Reading a Nanobody Interface on an AlpA-Family Regulator, One Substitution at a Time

The surface covered by the binder is a compact patch made of helices and the loops joining them. It mixes three kinds of chemistry: greasy spots, including an exposed proline; acidic side chains; and stretches of exposed backbone that can accept or donate hydrogen bonds. The target is an AlpA-family transcriptional regulator from an unclassified Bradyrhizobium, and the sequence shown may be one domain of it. The binder is a nanobody, a single antibody domain that reaches its target mainly through three loops, CDR1, CDR2 and CDR3.

Target sequence: MTKLSACQFYTSAEVYAKTPFSEVSQWRLEQAGRFPKRITITQRKIVWRKSEIDAWEADPEGWRAPSAEAAA

Starting nanobody sequence: EVQLQASGGGLVQAGGSLRLSCAASGSTSNILDMAWYRQSPGKERELVAKSRDGITFYADSVKGRFTISNDAAKNTVDLQMNSLKPEDTAVYYCNAWYRTNPSSPYAVSRVWGQGTQVTVSS

Residues are numbered sequentially along each chain, not by an antibody scheme. All structures and all statements about binding here come from a prediction model; nothing has been measured in a laboratory.

In the starting model, the binder's Leu32 (CDR1) rests on the target's Pro20. In CDR2, the side chains of Lys50 and Arg52 hydrogen-bond to target backbone, Lys50 at Ala17 and Thr19, Arg52 at Thr19 and Phe21. Phe57 (CDR2) and Leu47 (framework) touch the target's Ala17. CDR3 does the most: Trp97 sits against Pro20, Trp56 and Pro60 and hydrogen-bonds to the backbone of Lys18; Thr100 hydrogen-bonds to Glu61; Pro105 meets Leu29; Tyr106 meets Arg34; Val108 covers Pro20 and Phe21; and Arg110 forms a salt bridge with Glu57. This design is the first baseline.

What happens when Asp33Thr in CDR1 is combined with Ser109Arg in CDR3? The mutant is predicted to bind better than the baseline, and becomes the new one. Asp33 has only marginal contact with the target's Thr19 and Pro20, whereas Thr33 settles against Pro20. Ser109 has no lasting contact, while Arg109 forms a salt bridge with Glu61. Arg52 shifts from Pro20 to Ser22 and loses its hydrogen bond at Phe21. A positive charge facing an acidic residue plausibly helps, but the two substitutions are not separated.

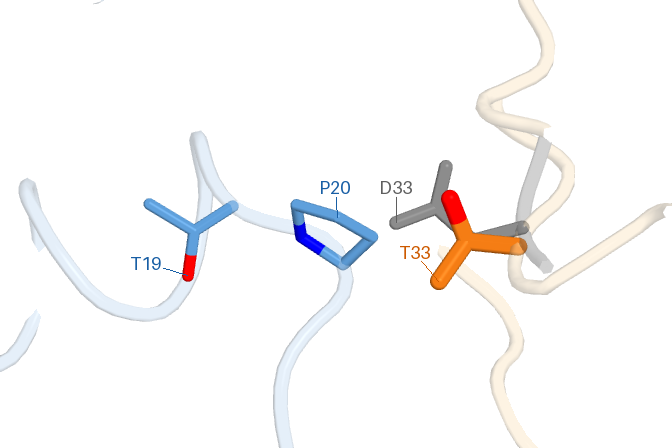
Close-up of Asp33Thr, with the old side chain in gray, the new one in orange, and the target's Thr19 and Pro20 in blue. In every panel, a dashed line is a polar contact in that particular model; some don't hold up in repeat predictions, and the text doesn't count them.

How does the baseline respond to Leu32Phe in CDR1 together with Lys50His in CDR2? This mutant is predicted to bind far worse, so the baseline stays. Before the change, Leu32 lies on Pro20 and Lys50 hydrogen-bonds to the backbone of Tyr16, Ala17 and Thr19. Afterwards the model does not place either new side chain reliably enough for its contacts to be read. The cause therefore stays open, as does each substitution's share.

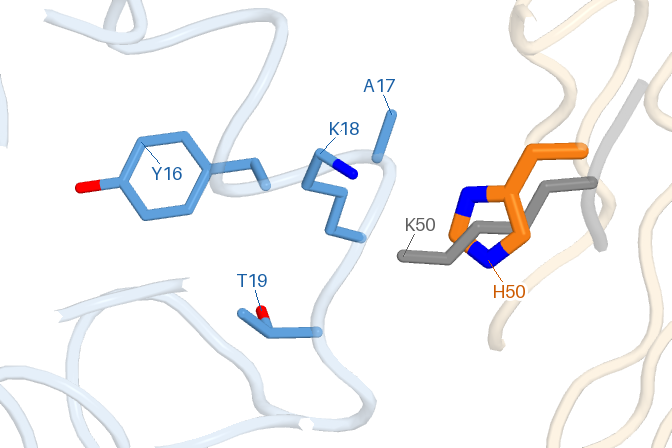
Close-up of Lys50His, with the target's Tyr16, Ala17, Lys18 and Thr19.

In CDR3, what do Thr100His and Val108Ala do together? The pair is predicted to bind far worse, and the baseline is kept. His100 keeps the hydrogen bond to Glu61 and also lies against it. Val108, which covers Pro20, Phe21 and Pro60, gives way to an alanine that makes only fleeting contact there. Tyr106 gains contact with Leu29, but Trp97 loses its hydrogen bond to the backbone of Lys18. The smaller alanine probably leaves the greasy patch less well covered, though the histidine's part cannot be isolated.

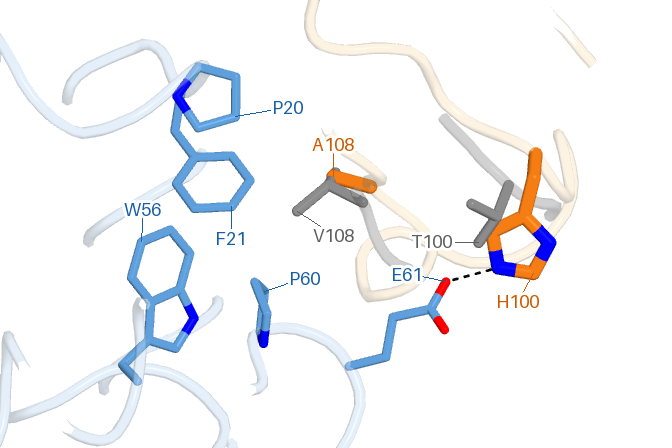
Close-up of Thr100His and Val108Ala, with the target's Pro20, Phe21, Trp56, Pro60 and Glu61.

Tyr106, also in CDR3, lies against the target's Arg34; what if it becomes tryptophan, Tyr106Trp? The mutant is predicted to bind better and becomes the new baseline. Trp106 still touches Arg34 and now reaches Leu29 as well. A likely reason is the larger aromatic surface, which can cover a greasy side chain and a charged one together. As the only substitution made, it can be credited with the predicted gain.

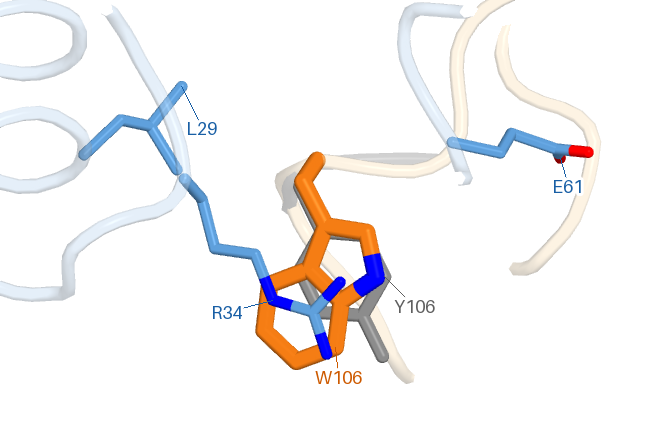
Close-up of Tyr106Trp, with the target's Leu29, Arg34 and Glu61.

What about Asp53Gly and Phe57Thr, two substitutions in CDR2? Together they are predicted to bind better, and they too are carried into the baseline. Yet neither position has a lasting target contact before or after: Phe57, which touches Ala17 in the starting model, no longer does so in this baseline. The contacts do not explain the gain, nor can it be assigned to either substitution.

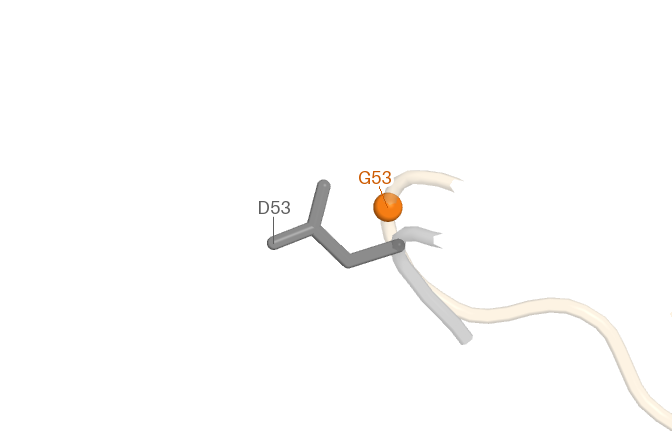
Close-up of Asp53Gly, where no target residue is close enough to be drawn.

Can CDR3 accept Trp106Leu and Arg109Lys at once? It is predicted to bind far worse, and the baseline is unchanged. Leu106 still touches Leu29 and Arg34, and adds Glu61. Lys109, however, does not keep Arg109's salt bridge with Glu61. Thr100 loses its contacts with Glu61 and Pro105 its contact with Leu29, while Val108 gains Pro60. Lysine is also positively charged, so charge alone does not seem to be enough at position 109; the effect of losing the tryptophan is mixed in.

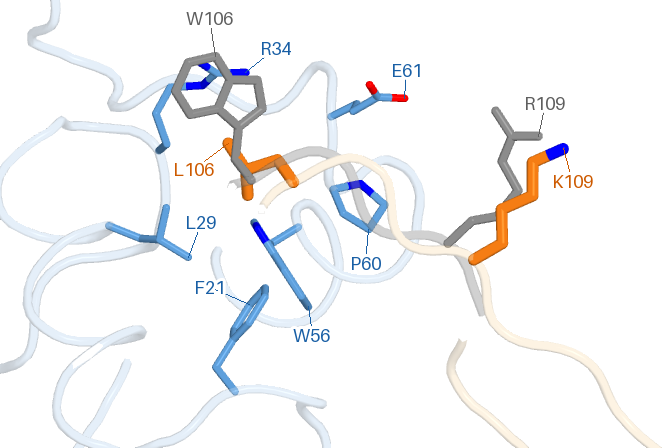
Close-up of Trp106Leu and Arg109Lys, with the target's Phe21, Leu29, Arg34, Trp56, Pro60 and Glu61.

Would an aromatic residue serve in place of the CDR2 lysine, as in Lys50Tyr? The mutant is predicted to bind far worse, and is not adopted. Lys50 hydrogen-bonds to the backbone of Tyr16 and Thr19; Tyr50 lies on Ala17 instead, without those bonds. Arg52 moves from Ser22 to Pro20. The likely cost is the loss of lysine's polar contacts, which the new surface contact does not appear to repay.

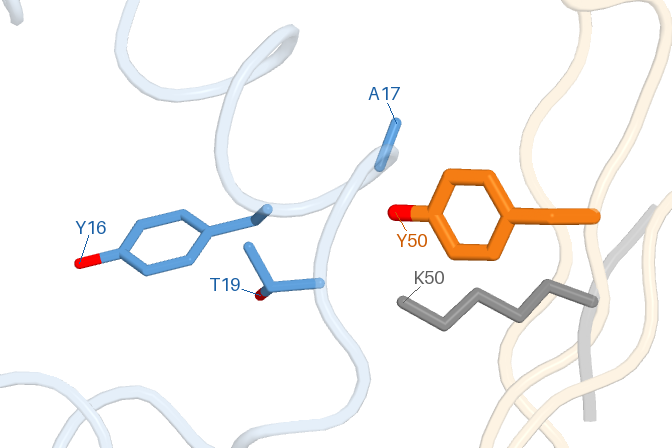
Close-up of Lys50Tyr, with the target's Tyr16, Ala17 and Thr19.

Leu32Phe appeared earlier with a partner; how does it fare alone? It is predicted to bind worse, so the baseline holds. Phe32 still rests on Pro20, and Thr33 gains a hydrogen bond to that residue's backbone. But Trp97 loses its hydrogen bond at Lys18, Pro105 its contact with Leu29, and Val108 its contact with Pro20. The bulkier ring may disturb its neighbours while keeping its own contact.

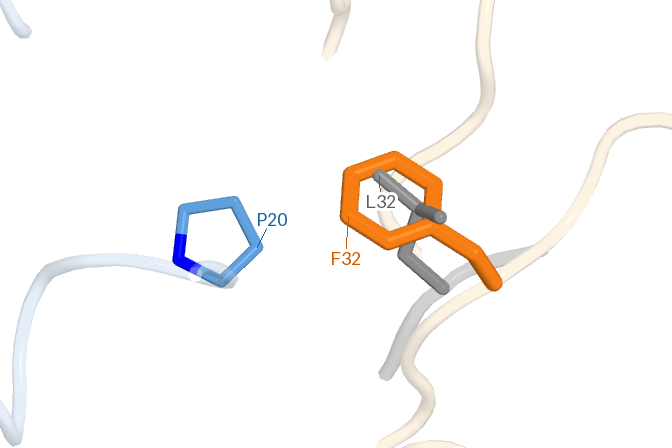
Close-up of Leu32Phe, with the target's Pro20.

What follows from Arg52Thr in CDR2 plus Arg109Leu in CDR3? The double mutant is predicted to bind far worse and is set aside. Arg52 lies along Phe21 and Ser22, but Thr52 has no lasting contact. Leu109 has none either, and the salt bridge with Glu61 is gone, though Ala107 now touches that glutamate. An uncharged leucine cannot form a salt bridge, a probable part of the loss, but the two effects remain entangled.

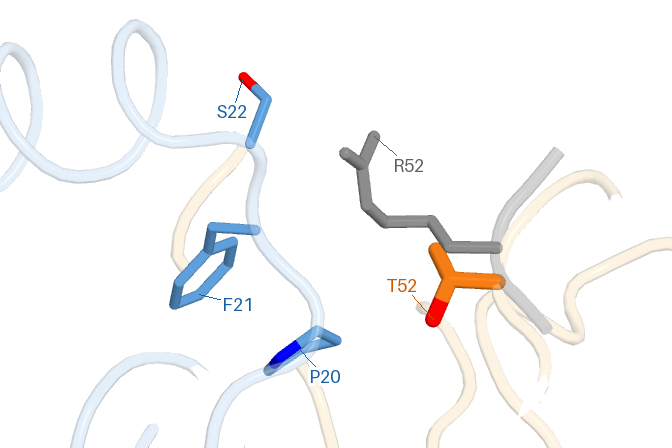
Close-up of Arg52Thr, with the target's Pro20, Phe21 and Ser22.

Suppose Arg52 becomes tyrosine and Thr100 becomes asparagine: Arg52Tyr with Thr100Asn. Does the pair hold up? It is predicted to bind far worse, leaving the baseline in place. On paper little is lost: Tyr52 touches Phe21 and hydrogen-bonds to the backbone of Ser22, while Asn100 keeps both the hydrogen bond and the close contact with Glu61. These contacts do not account for so large a drop.

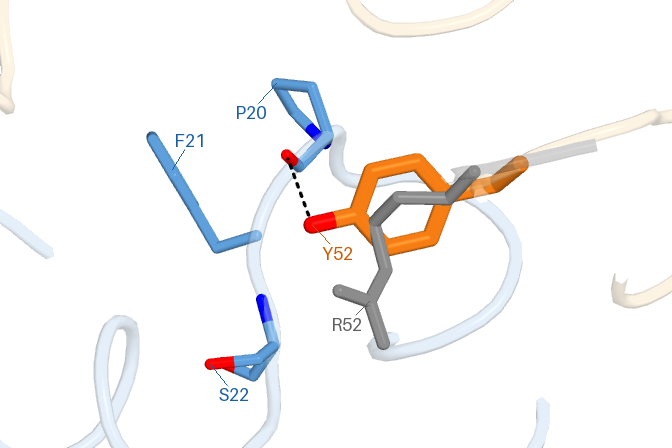
Close-up of Arg52Tyr, with the target's Pro20, Phe21 and Ser22.

Does a larger greasy side chain suit the middle of CDR3, as in Val108Phe? This mutant is predicted to bind far worse, and the baseline stands. Phe108 touches the same Pro20 and Phe21 as valine did. Lys50 gains contact with Tyr16, and Arg110 with Glu57, but Trp97 loses its hydrogen bond at Lys18 and Pro105 leaves Leu29. The extra bulk probably costs more around the site than it adds.

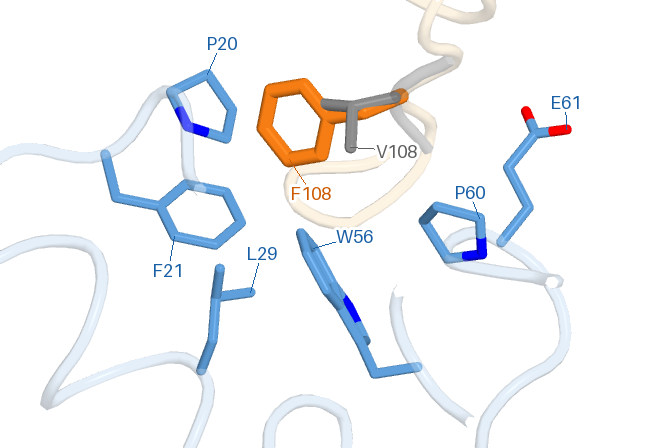
Close-up of Val108Phe, with the target's Pro20, Phe21, Leu29, Trp56, Pro60 and Glu61.

How do Ala107Asp and Val108Ala, side by side in CDR3, behave? They are predicted to bind far worse, and are not kept. Ala107 grazes Glu61 and Val108 covers Pro20 and Phe21 beforehand; afterwards neither new residue is placed with enough confidence to interpret. Putting an acidic aspartate near an acidic glutamate is a plausible source of repulsion, but the alanine may matter too.

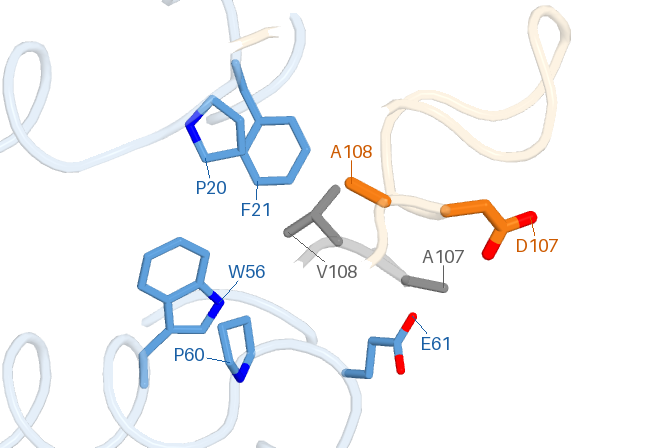
Close-up of Ala107Asp and Val108Ala, with the target's Pro20, Phe21, Trp56, Pro60 and Glu61.

What does Arg52 contribute by itself, judged by Arg52Ala? Without it, the mutant is predicted to bind worse, and the baseline remains. Arg52 lies against Phe21 and Ser22; Ala52 has no lasting contact, and no other listed contact changes. The short side chain is probably too small to cover that part of the loop.

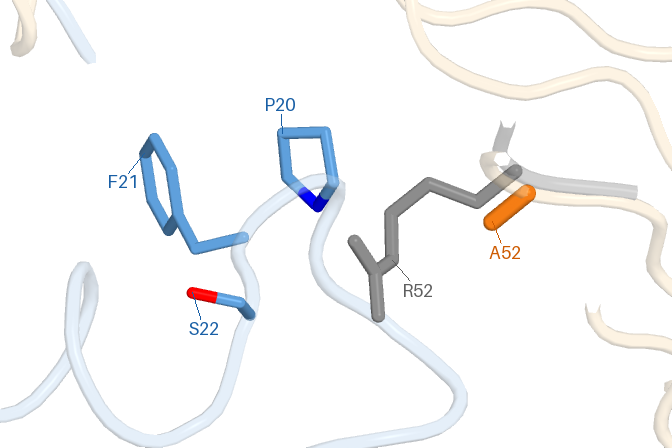
Close-up of Arg52Ala, with the target's Pro20, Phe21 and Ser22.

Back in CDR1, what does Leu32Tyr do? It is predicted to bind far worse and goes no further. Tyr32 touches Pro20 and adds Phe21, yet Trp97 loses its hydrogen bond to the backbone of Lys18 and Val108 its contact with Pro20. As with phenylalanine, a large ring seems to gain its place at its neighbours' expense.

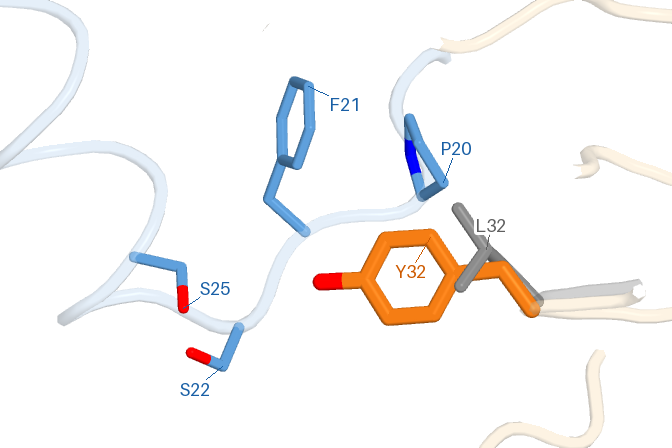
Close-up of Leu32Tyr, with the target's Pro20, Phe21, Ser22 and Ser25.

And Lys50Phe, an aromatic residue without tyrosine's hydroxyl? It is predicted to bind worse, so lysine stays in the baseline. Phe50 lies on Ala17, but the hydrogen bonds to Tyr16 and Thr19 disappear from this position. Arg52 takes up hydrogen bonds to the backbone of those same two residues, giving up Phe21 and Ser22. A phenylalanine side chain cannot hydrogen-bond as lysine's does, and Arg52's rearrangement does not seem to make up for it.

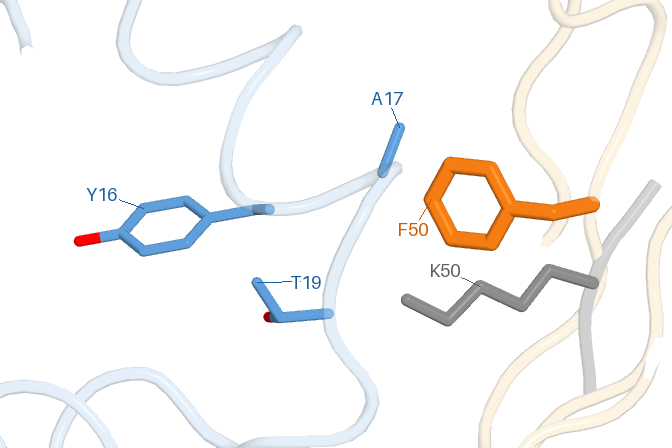
Close-up of Lys50Phe, with the target's Tyr16, Ala17 and Thr19.

If large rings are one direction at position 32, what of a small, more polar residue, Leu32Thr? This mutant is predicted to bind worse, and leucine is retained. Thr32 makes only slight contact with Pro20, and Trp97 loses its hydrogen bond at Lys18. Threonine probably offers the proline too little greasy surface.

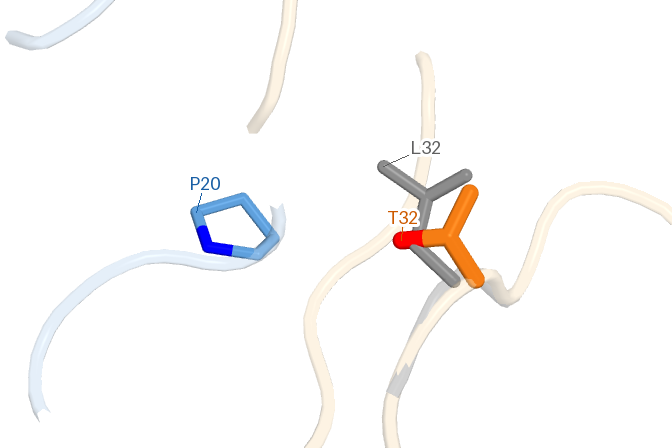
Close-up of Leu32Thr, with the target's Pro20.

Can both greasy contacts with Pro20 be trimmed, through Leu32Val and Val108Thr? The pair is predicted to bind far worse, and the baseline is untouched. Val32 hardly meets Pro20, Thr108 has only loose contact with Pro20, Phe21, Pro60 and Glu61, and Trp97 again loses its hydrogen bond at Lys18. Reduced greasy cover is a reasonable explanation, with the shares unknown.

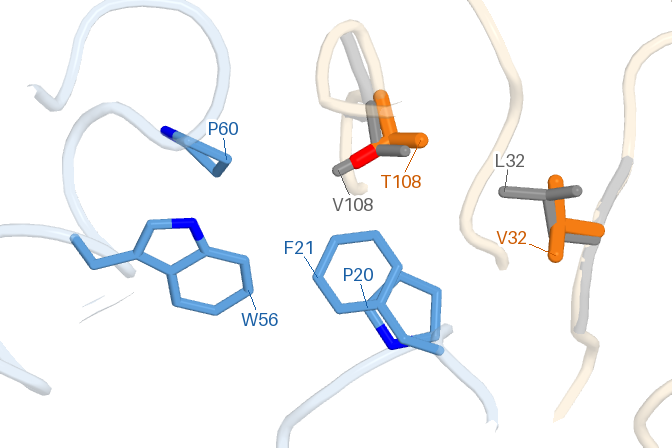
Close-up of Leu32Val and Val108Thr, with the target's Pro20, Phe21, Trp56 and Pro60.

Finally, what if Lys50Tyr returns with Thr100Ser in CDR3? The double mutant is predicted to bind far worse and is not carried forward. Here Tyr50 has no lasting contact, and lysine's hydrogen bonds are lost. Ser100 keeps its hydrogen bond to Glu61 but not the closer packing, Arg52 leaves Ser22, and Pro105 leaves Leu29. Since Lys50Tyr alone is also predicted to be far worse, the serine's own effect stays unclear.

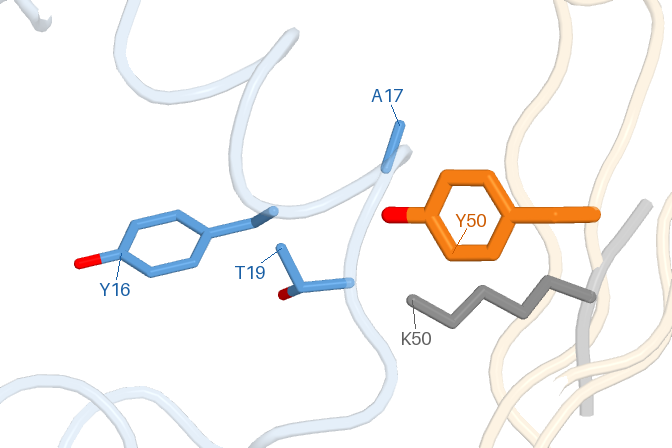
Close-up of Lys50Tyr, with the target's Tyr16, Ala17 and Thr19.

The overall best design is therefore the baseline carrying Asp33Thr, Ser109Arg, Tyr106Trp, Asp53Gly and Phe57Thr. It is predicted to bind far better than the starting nanobody, with moderate confidence in its modelled interface.

Final nanobody sequence: EVQLQASGGGLVQAGGSLRLSCAASGSTSNILTMAWYRQSPGKERELVAKSRGGITTYADSVKGRFTISNDAAKNTVDLQMNSLKPEDTAVYYCNAWYRTNPSSPWAVRRVWGQGTQVTVSS

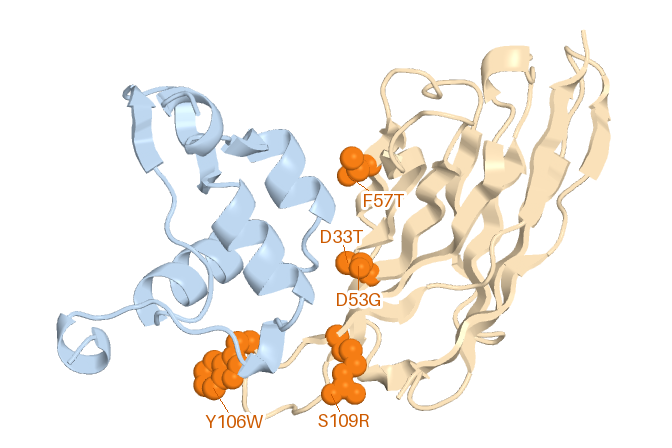
The whole final complex, with the target in pale blue, the binder in pale orange, and the side chains that differ from the start as orange spheres.

What does this target want from a binder? The predictions favor a medium-sized greasy residue at position 32, facing Pro20: leucine outranks phenylalanine, tyrosine and threonine, each tried alone. At position 108, over Pro20 and Phe21, they favor valine over phenylalanine; alanine and threonine also did poorly, but only alongside other changes. Position 50 favors lysine, whose side chain hydrogen-bonds to exposed backbone, over tyrosine or phenylalanine. Position 52 favors arginine over alanine, while threonine and tyrosine were tested only in pairs.

Tryptophan at 106 is favored over tyrosine, spanning Leu29 and Arg34. Near Glu61, arginine at 109 looks useful, although it arrived with Thr33 and its replacements were never tested alone. Thr100 also contacts Glu61, but its role is likewise not isolated. Trp97, Pro105 and Arg110 appear to carry contacts too, though none was ever substituted. The predictions advise against large rings at 32 or 108 and against giving up Lys50's hydrogen bonds, and they lend weaker support to avoiding an acidic residue beside Glu61. The gain from Gly53 and Thr57 is a reminder that contacts do not explain everything.